Student: The target is a DUF4176 domain-containing protein from Bacilli: MLLPVGSVVYLIDGNQKLVIVNRGAIVEQEGQEVYFDYLGGIFPEGLNLEQVYYFNQEDIDEVVFEGYHDEEEERVSRLIEKWKNTEGKNLPKGKTSVE

The starting antibody Fv, numbered sequentially along each chain, is: VH: EVQLVESGGGLVQPKGSLKLSCATSGFKFSIHSMHWVRQAPGKDLEWVARIVTVLGLTATYYAASVKDRITISRDDSQSMLYLEMNSLRSEDTAMYYCVRDDLYGNVHAMDFWGQGTTLTVSS VL: EIQMTQTTSSLSASLGDRVTISCRASQDISNYLNWYQQQPDGAVKLLIYYAKNLKSGVPSRFSGSGSGTDYSLTITNLEQEDIATYFCQQGYKSPYTFGGGTKLEIK

Predicted complex (target, then binder):
């Protein structure tokens, strides 16, 4: 269900390609601990800690490239999904701001 | 309750050094980026430095006016932010604010400010 | 670096008035603009983030508008507690520069 690390996307509100560099990110938003499905950097530069983007599956407008898949990636995706339904169940999903 | 308490200001001679501290409480310090912002008497607010924290990784950014003389650092175990300043000049005379960075939507803002500590560099 | 200009350095108004404070960026900052209130004692708080969004706990008589390079803070129904200096600040890229401030006084 989650896109692999290395996937390249456009967000609904954005005209900038983002590359997914992390999944299941936990961050504090408006004083509340939340999770996001993805943390991305600007494509093609990659991760710049000053310019990172948190977003969810529902924020994606277009998948430009789906990242590398293998058994290891699939196992991690299942673990994140399990976490969301168990230990992470009470952690609210973070929100991208108003468009 | 979020609290940011600066200390370590005072009177310093030109070319001297000083280390400012900020004690933080009421939030999970280790996952927040932080800033130092200063204001010389009767002047504008001037951003000085930022220490970014993302997924346990850190990076530091500085205003050009202070680069190579100033170091921002943090101690997550004690919830402390620091600003070490060297080669002080009269133009560094200012109130120095410890400032919290927080995420609002997908945007960062300086949402909590300390009361400030004053640094005076004598002429 | 991005210059932030508040052309009005001080403003005098009566209780109950509506005032608008302007801020101009030297380049497009894509609504990455925040507004801060500095009390006479030096205390600073965030009012508006991302050009238009009111921080929780800030009175609804404060509002933000604008886009691109031109932004405004509007205060309606002025109250005594609104005596302060108001700063805009761009969060688009470092250095995160502030406007020169607009000092609001009540007649």
């Amino acid at each position: 269900m989650l896109l692999p690390v290395g996937s390249v996307v456009y967000l609904i509100d954005g005209n900038q390609k983002l590359v997914i560099v992390n999944r299941g990110a936990i961050v504090e938003q408006e004083g509340q601990e939340v999770y996001f499905d993805y943390l991305g950097g600007i494509f093609p530069e990659g991760l710049n800690l000053e310019q990172v983007y948190y977003f969810n599956q529902e924020d994606i407008d277009e998948v430009v490239f789906e990242g590398y898949h293998d058994e290891e990636e699939e196992r991690v995706s299942r673990l994140i999904e399990k976490w969301k339904n168990t230990e992470g169940k009470n952690l609210p999903k973070g929100k991208t701001s108003v468009e | 309750e979020v609290q940011l308490v600066e200390s370590g200001g005072g009177l310093v001679q030109p070319k001297g050094s000083l280390k400012l501290s900020c004690a933080t409480s009421g939030f999970k310090f280790s996952i927040h980026s932080m800033h130092w912002v200063r204001q010389a008497p009767g002047k504008d607010l001037e951003w000085v430095a930022r220490i970014v924290t993302v997924l346990g990784l850190t990076a530091t950014y500085y205003a050009a006016s202070v680069k190579d003389r100033i170091t921002i650092s943090r101690d997550d175990s004690q919830s402390m932010l620091y600003l070490e300043m060297n080669s002080l000049r009269s133009e560094d005379t200012a109130m120095y604010y410890c400032v919290r960075d927080d995420l609002y939507g997908n945007v960062h803002a300086m949402d909590f400010w300390g009361q400030g500590t004053t640094l005076t560099v004598s002429s | 670096e991005i210059q932030m200009t508040q052309t009005t350095s001080s403003l005098s108004a009566s209780l109950g008035d509506r005032v608008t404070i302007s801020c101009r960026a030297s380049q497009d900052i894509s609504n990455y603009l925040n507004w801060y209130q500095q009390q006479p004692d030096g205390a600073v708080k965030l009012l508006i983030y991302y050009a238009k969004n009111l921080k929780s706990g800030v009175p609804s008589r404060f509002s933000g508008s604008g886009s691109g390079t031109d932004y405004s803070l509007t205060i309606t129904n002025l109250e005594q507690e609104d005596i302060a200096t108001y700063f805009c600040q761009q969060g688009y890229k470092s250095p995160y520069t502030f406007g020169g401030g607009t000092k609001l006084e009540i007649k």

All structures and binding outcomes here are computed predictions, not assay results.

Would heavy-chain valine 52 to isoleucine and valine 54 to tyrosine be worth keeping?

Tutor: No, predicted binding declines sharply. Both valines originally rest against target Leu49, and heavy-chain Val54 also meets target Val52. The variant cannot be placed reliably on the target. Larger side chains may crowd this hydrophobic patch, though neither mutation can be blamed alone.

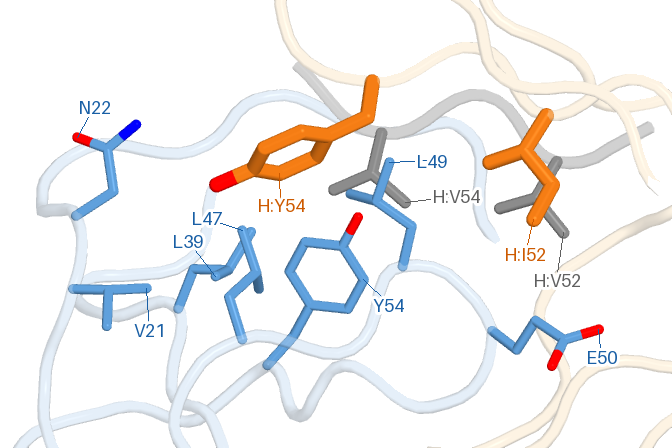
Heavy-chain valine 52 to isoleucine and valine 54 to tyrosine near target Leu49, with old side chains gray, new ones orange and target residues blue. Dashes in these pictures mark polar contacts in a single prediction; the text counts only contacts that most of the models share.

Student: What happens to affinity with heavy-chain isoleucine 31 to valine and alanine 109 to valine?

Tutor: Predicted affinity rises greatly, making this the current lead. Position 31 still touches target Glu28, and position 109 still has no lasting contact. Elsewhere, heavy-chain Asn106 gains packing against target Tyr53 and Tyr54, and heavy-chain Asp102 against target Glu30, so the benefit may be indirect.

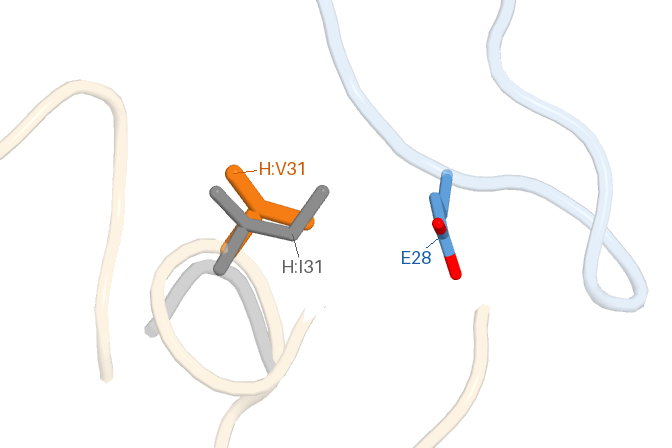
Heavy-chain isoleucine 31 to valine beside target Glu28.

Student: Do heavy-chain leucine 57 to serine and leucine 103 to histidine, with light-chain serine 94 to tyrosine, improve on that lead?

Tutor: No, they are predicted to be a large step backward, with no dependable bound structure. In the lead, heavy-chain Leu57 covers target Leu49, while heavy-chain Leu103 lies against target Gln29 and Tyr54. More polar replacements may suit those surfaces poorly.

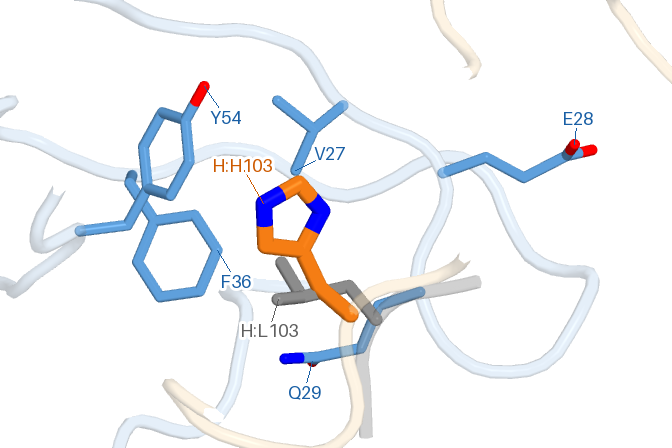
Heavy-chain leucine 103 to histidine near target Gln29, Phe36 and Tyr54.

Student: Summarise the effect of heavy-chain aspartate 102 to histidine and leucine 103 to arginine.

Tutor: Modelled binding is essentially unaltered, so the lead stays. Position 102 loses its hydrogen bonds to the backbone of target Glu30 and Gly31, but the arginine keeps contact with target Tyr54. A new hydrogen bond from heavy-chain Arg50 to the target Glu50 backbone may help compensate.

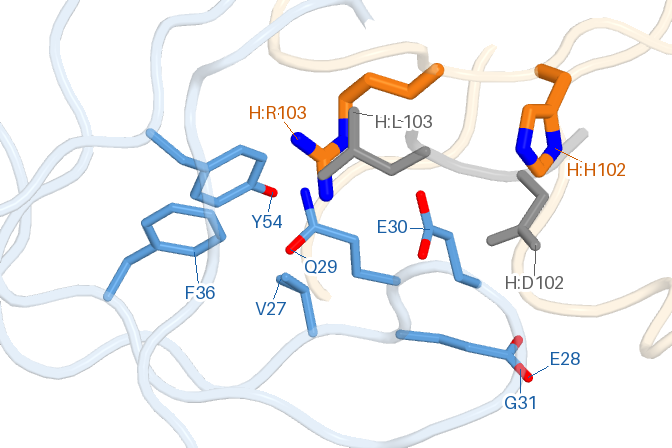
Heavy-chain aspartate 102 to histidine and leucine 103 to arginine near target Glu30, Gly31 and Tyr54.

Student: What is expected from heavy-chain glycine 105 to isoleucine with light-chain tyrosine 50 to isoleucine?

Tutor: Binding is likely impaired. Heavy-chain Ile105 keeps the backbone hydrogen bond to target Gln29 and reaches target Thr96 and Val98. However, light-chain position 50 lets go of target Val98, and heavy-chain Lys28 loses its salt bridge to target Glu33. These losses may outweigh the added packing.

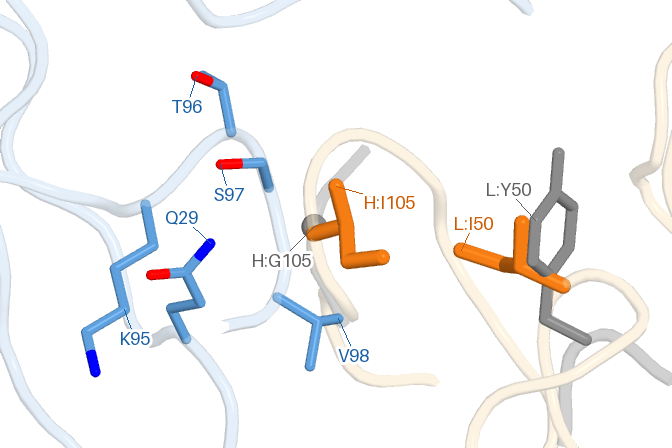
Heavy-chain glycine 105 and light-chain tyrosine 50, each changed to isoleucine, near target Gln29, Thr96 and Val98.

Student: Would heavy-chain aspartate 102 to methionine with light-chain lysine 55 to tyrosine strengthen the grip?

Tutor: Yes, predicted binding strengthens, and both mutations join the lead. Methionine lies against target Glu30 and Gly31, where aspartate hydrogen-bonded to the backbone. Removing a negative charge beside this acidic stretch plausibly helps. Light-chain position 55 has no stable contact either way, though it could contribute indirectly.

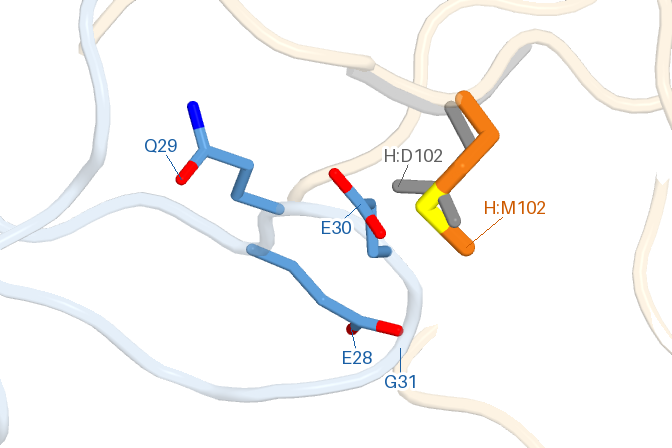
Heavy-chain aspartate 102 to methionine beside target Glu30 and Gly31.

Student: Would light-chain asparagine 53 to histidine and tyrosine 92 to leucine be worth adopting?

Tutor: Not especially; computed binding barely changes, and the lead stands. Histidine keeps asparagine's contact with target Val98 and extends to Glu99, while light-chain position 92 remains unengaged. Touching more of the target is not necessarily an advantage.

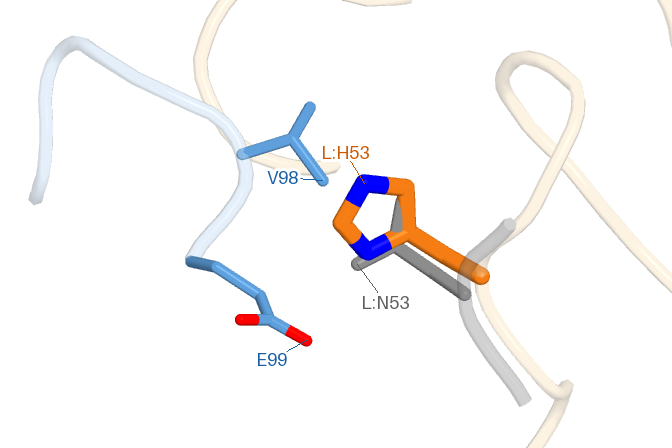
Light-chain asparagine 53 to histidine beside target Val98 and Glu99.

Student: How does affinity respond to heavy-chain tyrosine 104 to lysine and glycine 105 to glutamate?

Tutor: It is predicted to fall steeply. Lysine keeps tyrosine's packing against target Glu30 and adds a salt bridge, but the new glutamate puts negative charge near that same residue. Heavy-chain Asn106 also loses its hydrogen bonds to target Thr96. Repulsion and a disturbed loop may overwhelm the new attraction.

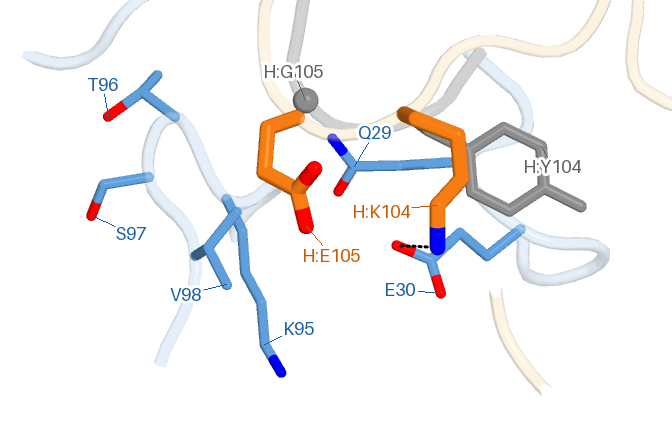
Heavy-chain tyrosine 104 to lysine and glycine 105 to glutamate near target Glu30 and Thr96.

Student: Is heavy-chain threonine 58 to isoleucine with light-chain asparagine 53 to histidine predicted to be an improvement?

Tutor: No, it is roughly equal, so neither is kept. Heavy-chain position 58 only grazes target Leu49 with either side chain. The histidine now hydrogen-bonds to target Glu99, but such a bond may gain little over bonding to water.

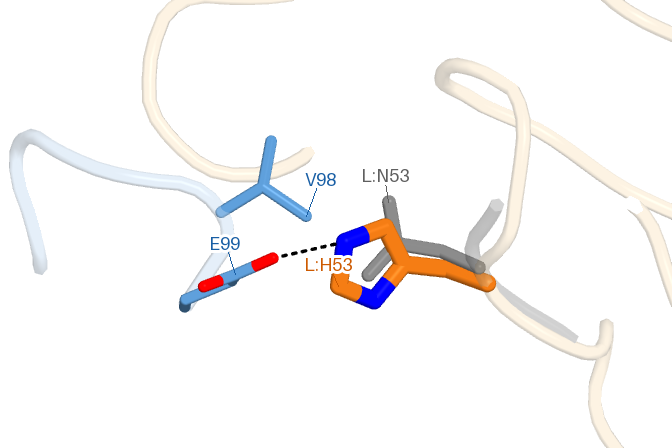
Light-chain asparagine 53 to histidine near target Val98 and Glu99.

Student: Sum up the consequence of heavy-chain valine 54 to threonine and alanine 59 to tyrosine.

Tutor: Predicted binding is greatly reduced. Tyrosine meets target Leu49 more fully than alanine does, but heavy-chain Val52 and Leu57 lose their hold on it, and threonine gives up target Val52. Added bulk and polarity seem to disrupt a closely fitted hydrophobic cluster.

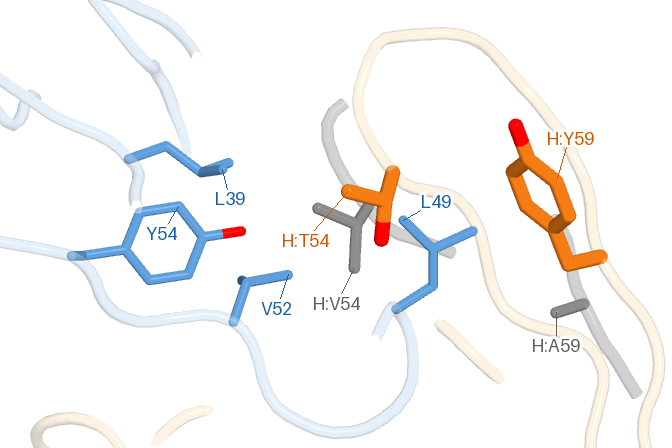
Heavy-chain valine 54 to threonine and alanine 59 to tyrosine near target Leu49 and Val52.

Student: What outcome is expected for heavy-chain arginine 50 to methionine and leucine 55 to proline?

Tutor: Binding is likely much impaired, and no trustworthy complex emerges. In the lead, the arginine merely brushes target Glu50, whereas the leucine nestles among target Asn22, Ala25 and Leu39. Proline could sacrifice that packing and constrain the loop's backbone, although the two mutations' effects cannot be separated.

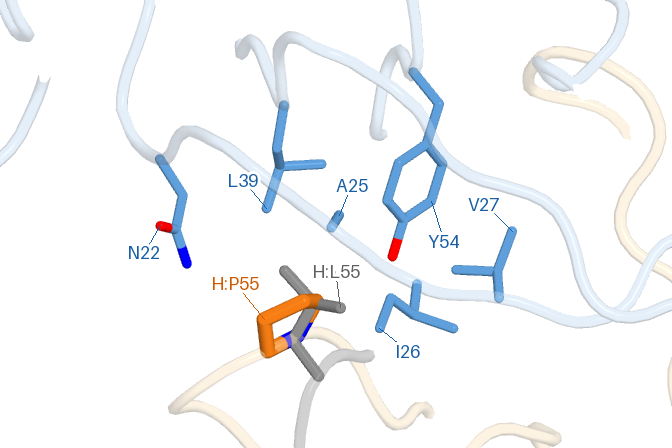
Heavy-chain leucine 55 to proline near target Asn22, Ala25 and Leu39.

Student: Would heavy-chain threonine 53 to valine and aspartate 101 to glutamate, with light-chain asparagine 53 to histidine, tighten binding?

Tutor: Yes, modelled binding tightens, and all three enter the lead. Histidine again adds target Glu99 to its Val98 contact, while neither heavy-chain position steadily touches the target before or after. Since earlier variants with this histidine change little, the heavy-chain mutations may matter, but the contacts do not explain how.

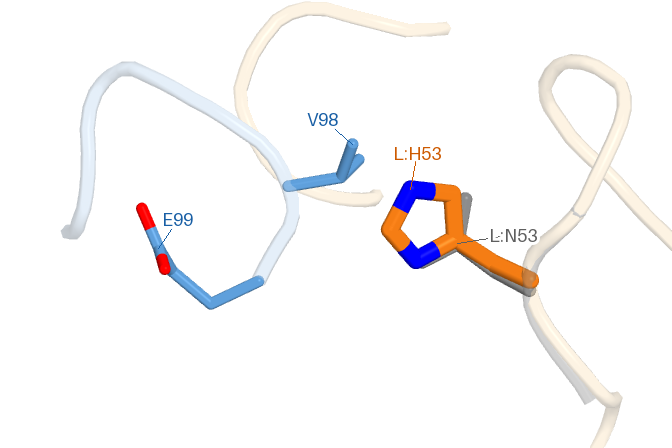
Light-chain asparagine 53 to histidine alongside target Val98 and Glu99.

Student: Are heavy-chain methionine 102 to glutamine and tyrosine 104 to aspartate, with light-chain tyrosine 96 to glutamate, worth keeping?

Tutor: No, predicted binding declines. Glutamine hydrogen-bonds to the target Glu30 backbone but loses methionine's packing with target Glu28 and Gly31. The aspartate sits close to target Glu30, probably repelling it, and light-chain position 96 loses its hydrogen bond to target Glu50.

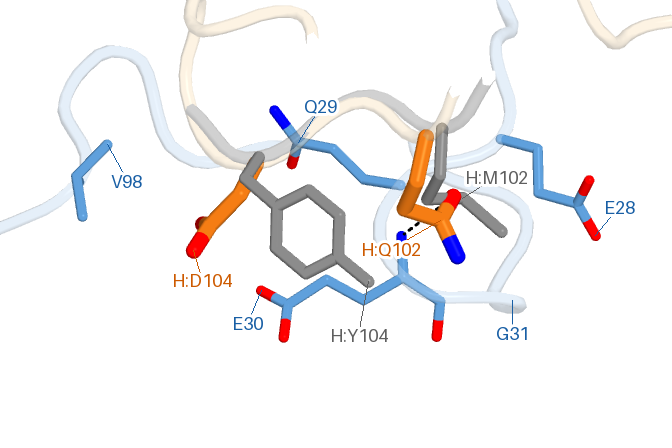
Heavy-chain methionine 102 to glutamine and tyrosine 104 to aspartate near target Glu28, Glu30 and Gly31.

Student: What do heavy-chain valine 52 to threonine and histidine 108 to glutamine do to affinity?

Tutor: Computed affinity falls. Threonine resembles valine in shape but is polar, and it retains only a glancing contact with target Leu49. Heavy-chain position 108 stays marginal, yet heavy-chain Asn106 loses its packing against target Tyr53 and Tyr54. Either loss could contribute.

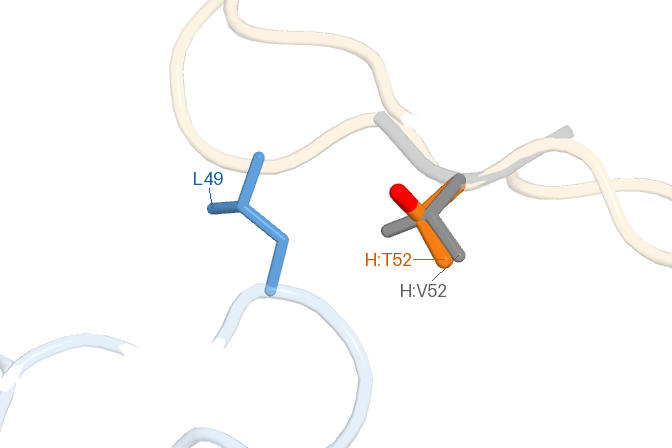
Heavy-chain valine 52 to threonine beside target Leu49.

Student: Do heavy-chain leucine 103 to valine and glycine 105 to glutamate improve on the current lead?

Tutor: No, the prediction is a large step backward. The binder shifts on the target, and valine lacks leucine's backbone hydrogen bond with target Glu30. The glutamate loses glycine's bond to target Gln29 and approaches target Asp59, again suggesting charge repulsion.

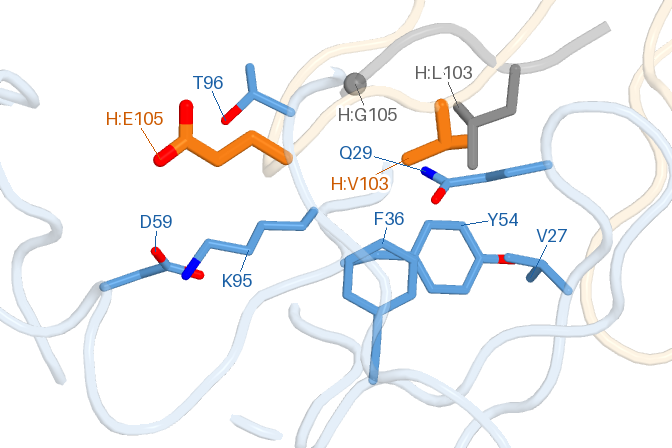
Heavy-chain leucine 103 to valine and glycine 105 to glutamate near target Gln29, Tyr54 and Asp59.

Student: Summarise the effect of light-chain tyrosine 49 to phenylalanine and tyrosine 96 to phenylalanine.

Tutor: Predicted binding is about the same, and the lead is unchanged. The ring at position 49 still rests on target Val98. Position 96 loses its hydrogen bond to target Glu50, which suggests that neither hydroxyl is essential.

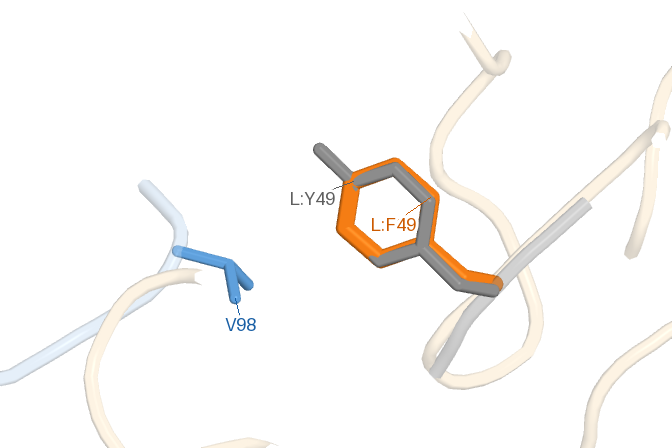
Light-chain tyrosine 49 to phenylalanine beside target Val98.

Student: What is expected from heavy-chain leucine 55 to lysine, leucine 103 to tryptophan and asparagine 106 to serine?

Tutor: Binding is likely severely impaired. Lysine gains hydrogen bonds to target Asn22, Arg23 and Gly24 but loses target Leu39. Tryptophan keeps target Tyr54 while giving up Gln29 and Glu30, and serine retains none of asparagine's contacts. The new polar bonds apparently cannot make up the difference.

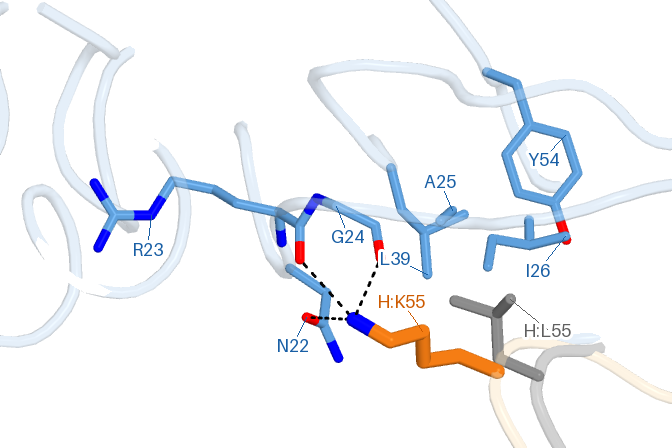
Heavy-chain leucine 55 to lysine near target Asn22, Arg23, Gly24 and Leu39.

Student: Would heavy-chain alanine 59 to aspartate and asparagine 106 to phenylalanine, with light-chain tyrosine 96 to glutamine, strengthen the grip?

Tutor: No, the modelled grip weakens. Phenylalanine lies against target Thr96 and Val98, leaving Tyr53 and Tyr54, and its ring cannot supply asparagine's hydrogen bonds. The glutamine loses target Glu50, and the aspartate, like alanine, only skims target Leu49. Losing asparagine's network is one plausible cause.

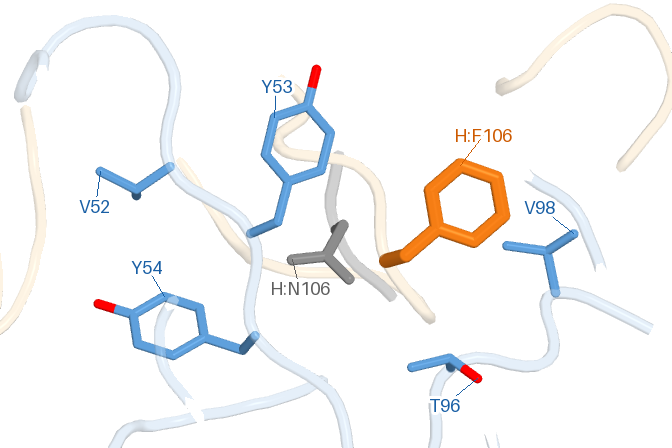
Heavy-chain asparagine 106 to phenylalanine near target Tyr53, Tyr54, Thr96 and Val98.

Student: Which design is best overall?

Tutor: The current lead, which has a confidently modelled interface and is predicted to bind far better than the start. It carries heavy-chain Val31, Val53, Glu101, Met102 and Val109, with light-chain His53 and Tyr55.

Its sequence is: VH: EVQLVESGGGLVQPKGSLKLSCATSGFKFSVHSMHWVRQAPGKDLEWVARIVVVLGLTATYYAASVKDRITISRDDSQSMLYLEMNSLRSEDTAMYYCVREMLYGNVHVMDFWGQGTTLTVSS VL: EIQMTQTTSSLSASLGDRVTISCRASQDISNYLNWYQQQPDGAVKLLIYYAKHLYSGVPSRFSGSGSGTDYSLTITNLEQEDIATYFCQQGYKSPYTFGGGTKLEIK

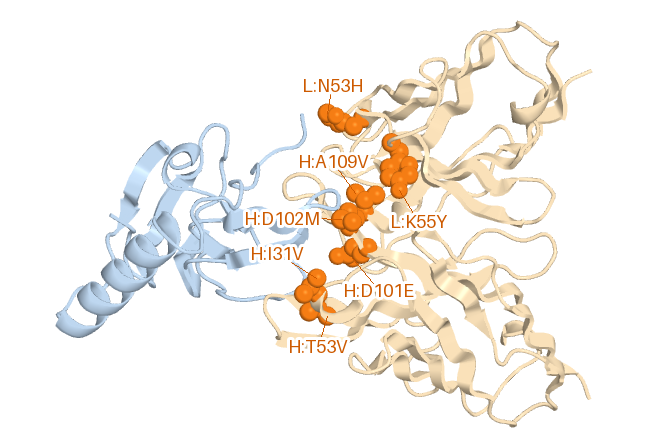
The final complex, with the target pale blue, the binder pale orange and side chains that differ from the start as orange spheres.

Student: What does this target want from a binder?

Tutor: Every variant combines mutations, so preferences at single positions are inferences. The predictions favor aliphatic side chains in the second heavy-chain binding loop: Val52, Val54 and Leu57 around target Leu49, and heavy-chain Leu55 against target Asn22, Ala25 and Leu39.

In the third heavy-chain loop, they favor uncharged Met102 along target Glu28, Glu30 and Gly31. Heavy-chain Leu103 suits target Gln29 and Tyr54, though arginine is tolerated in one pairing. Heavy-chain position 105 fares best as glycine, and 106 as asparagine, which hydrogen-bonds to the backbone of target Tyr54 and Thr96. Aromatic rings at light-chain positions 49 and 50 suit target Val98.

The predictions argue against acidic residues at heavy-chain positions 104 and 105, against extra bulk or polarity around target Leu49, and against adding a hydrogen bond or salt bridge at the expense of these established contacts.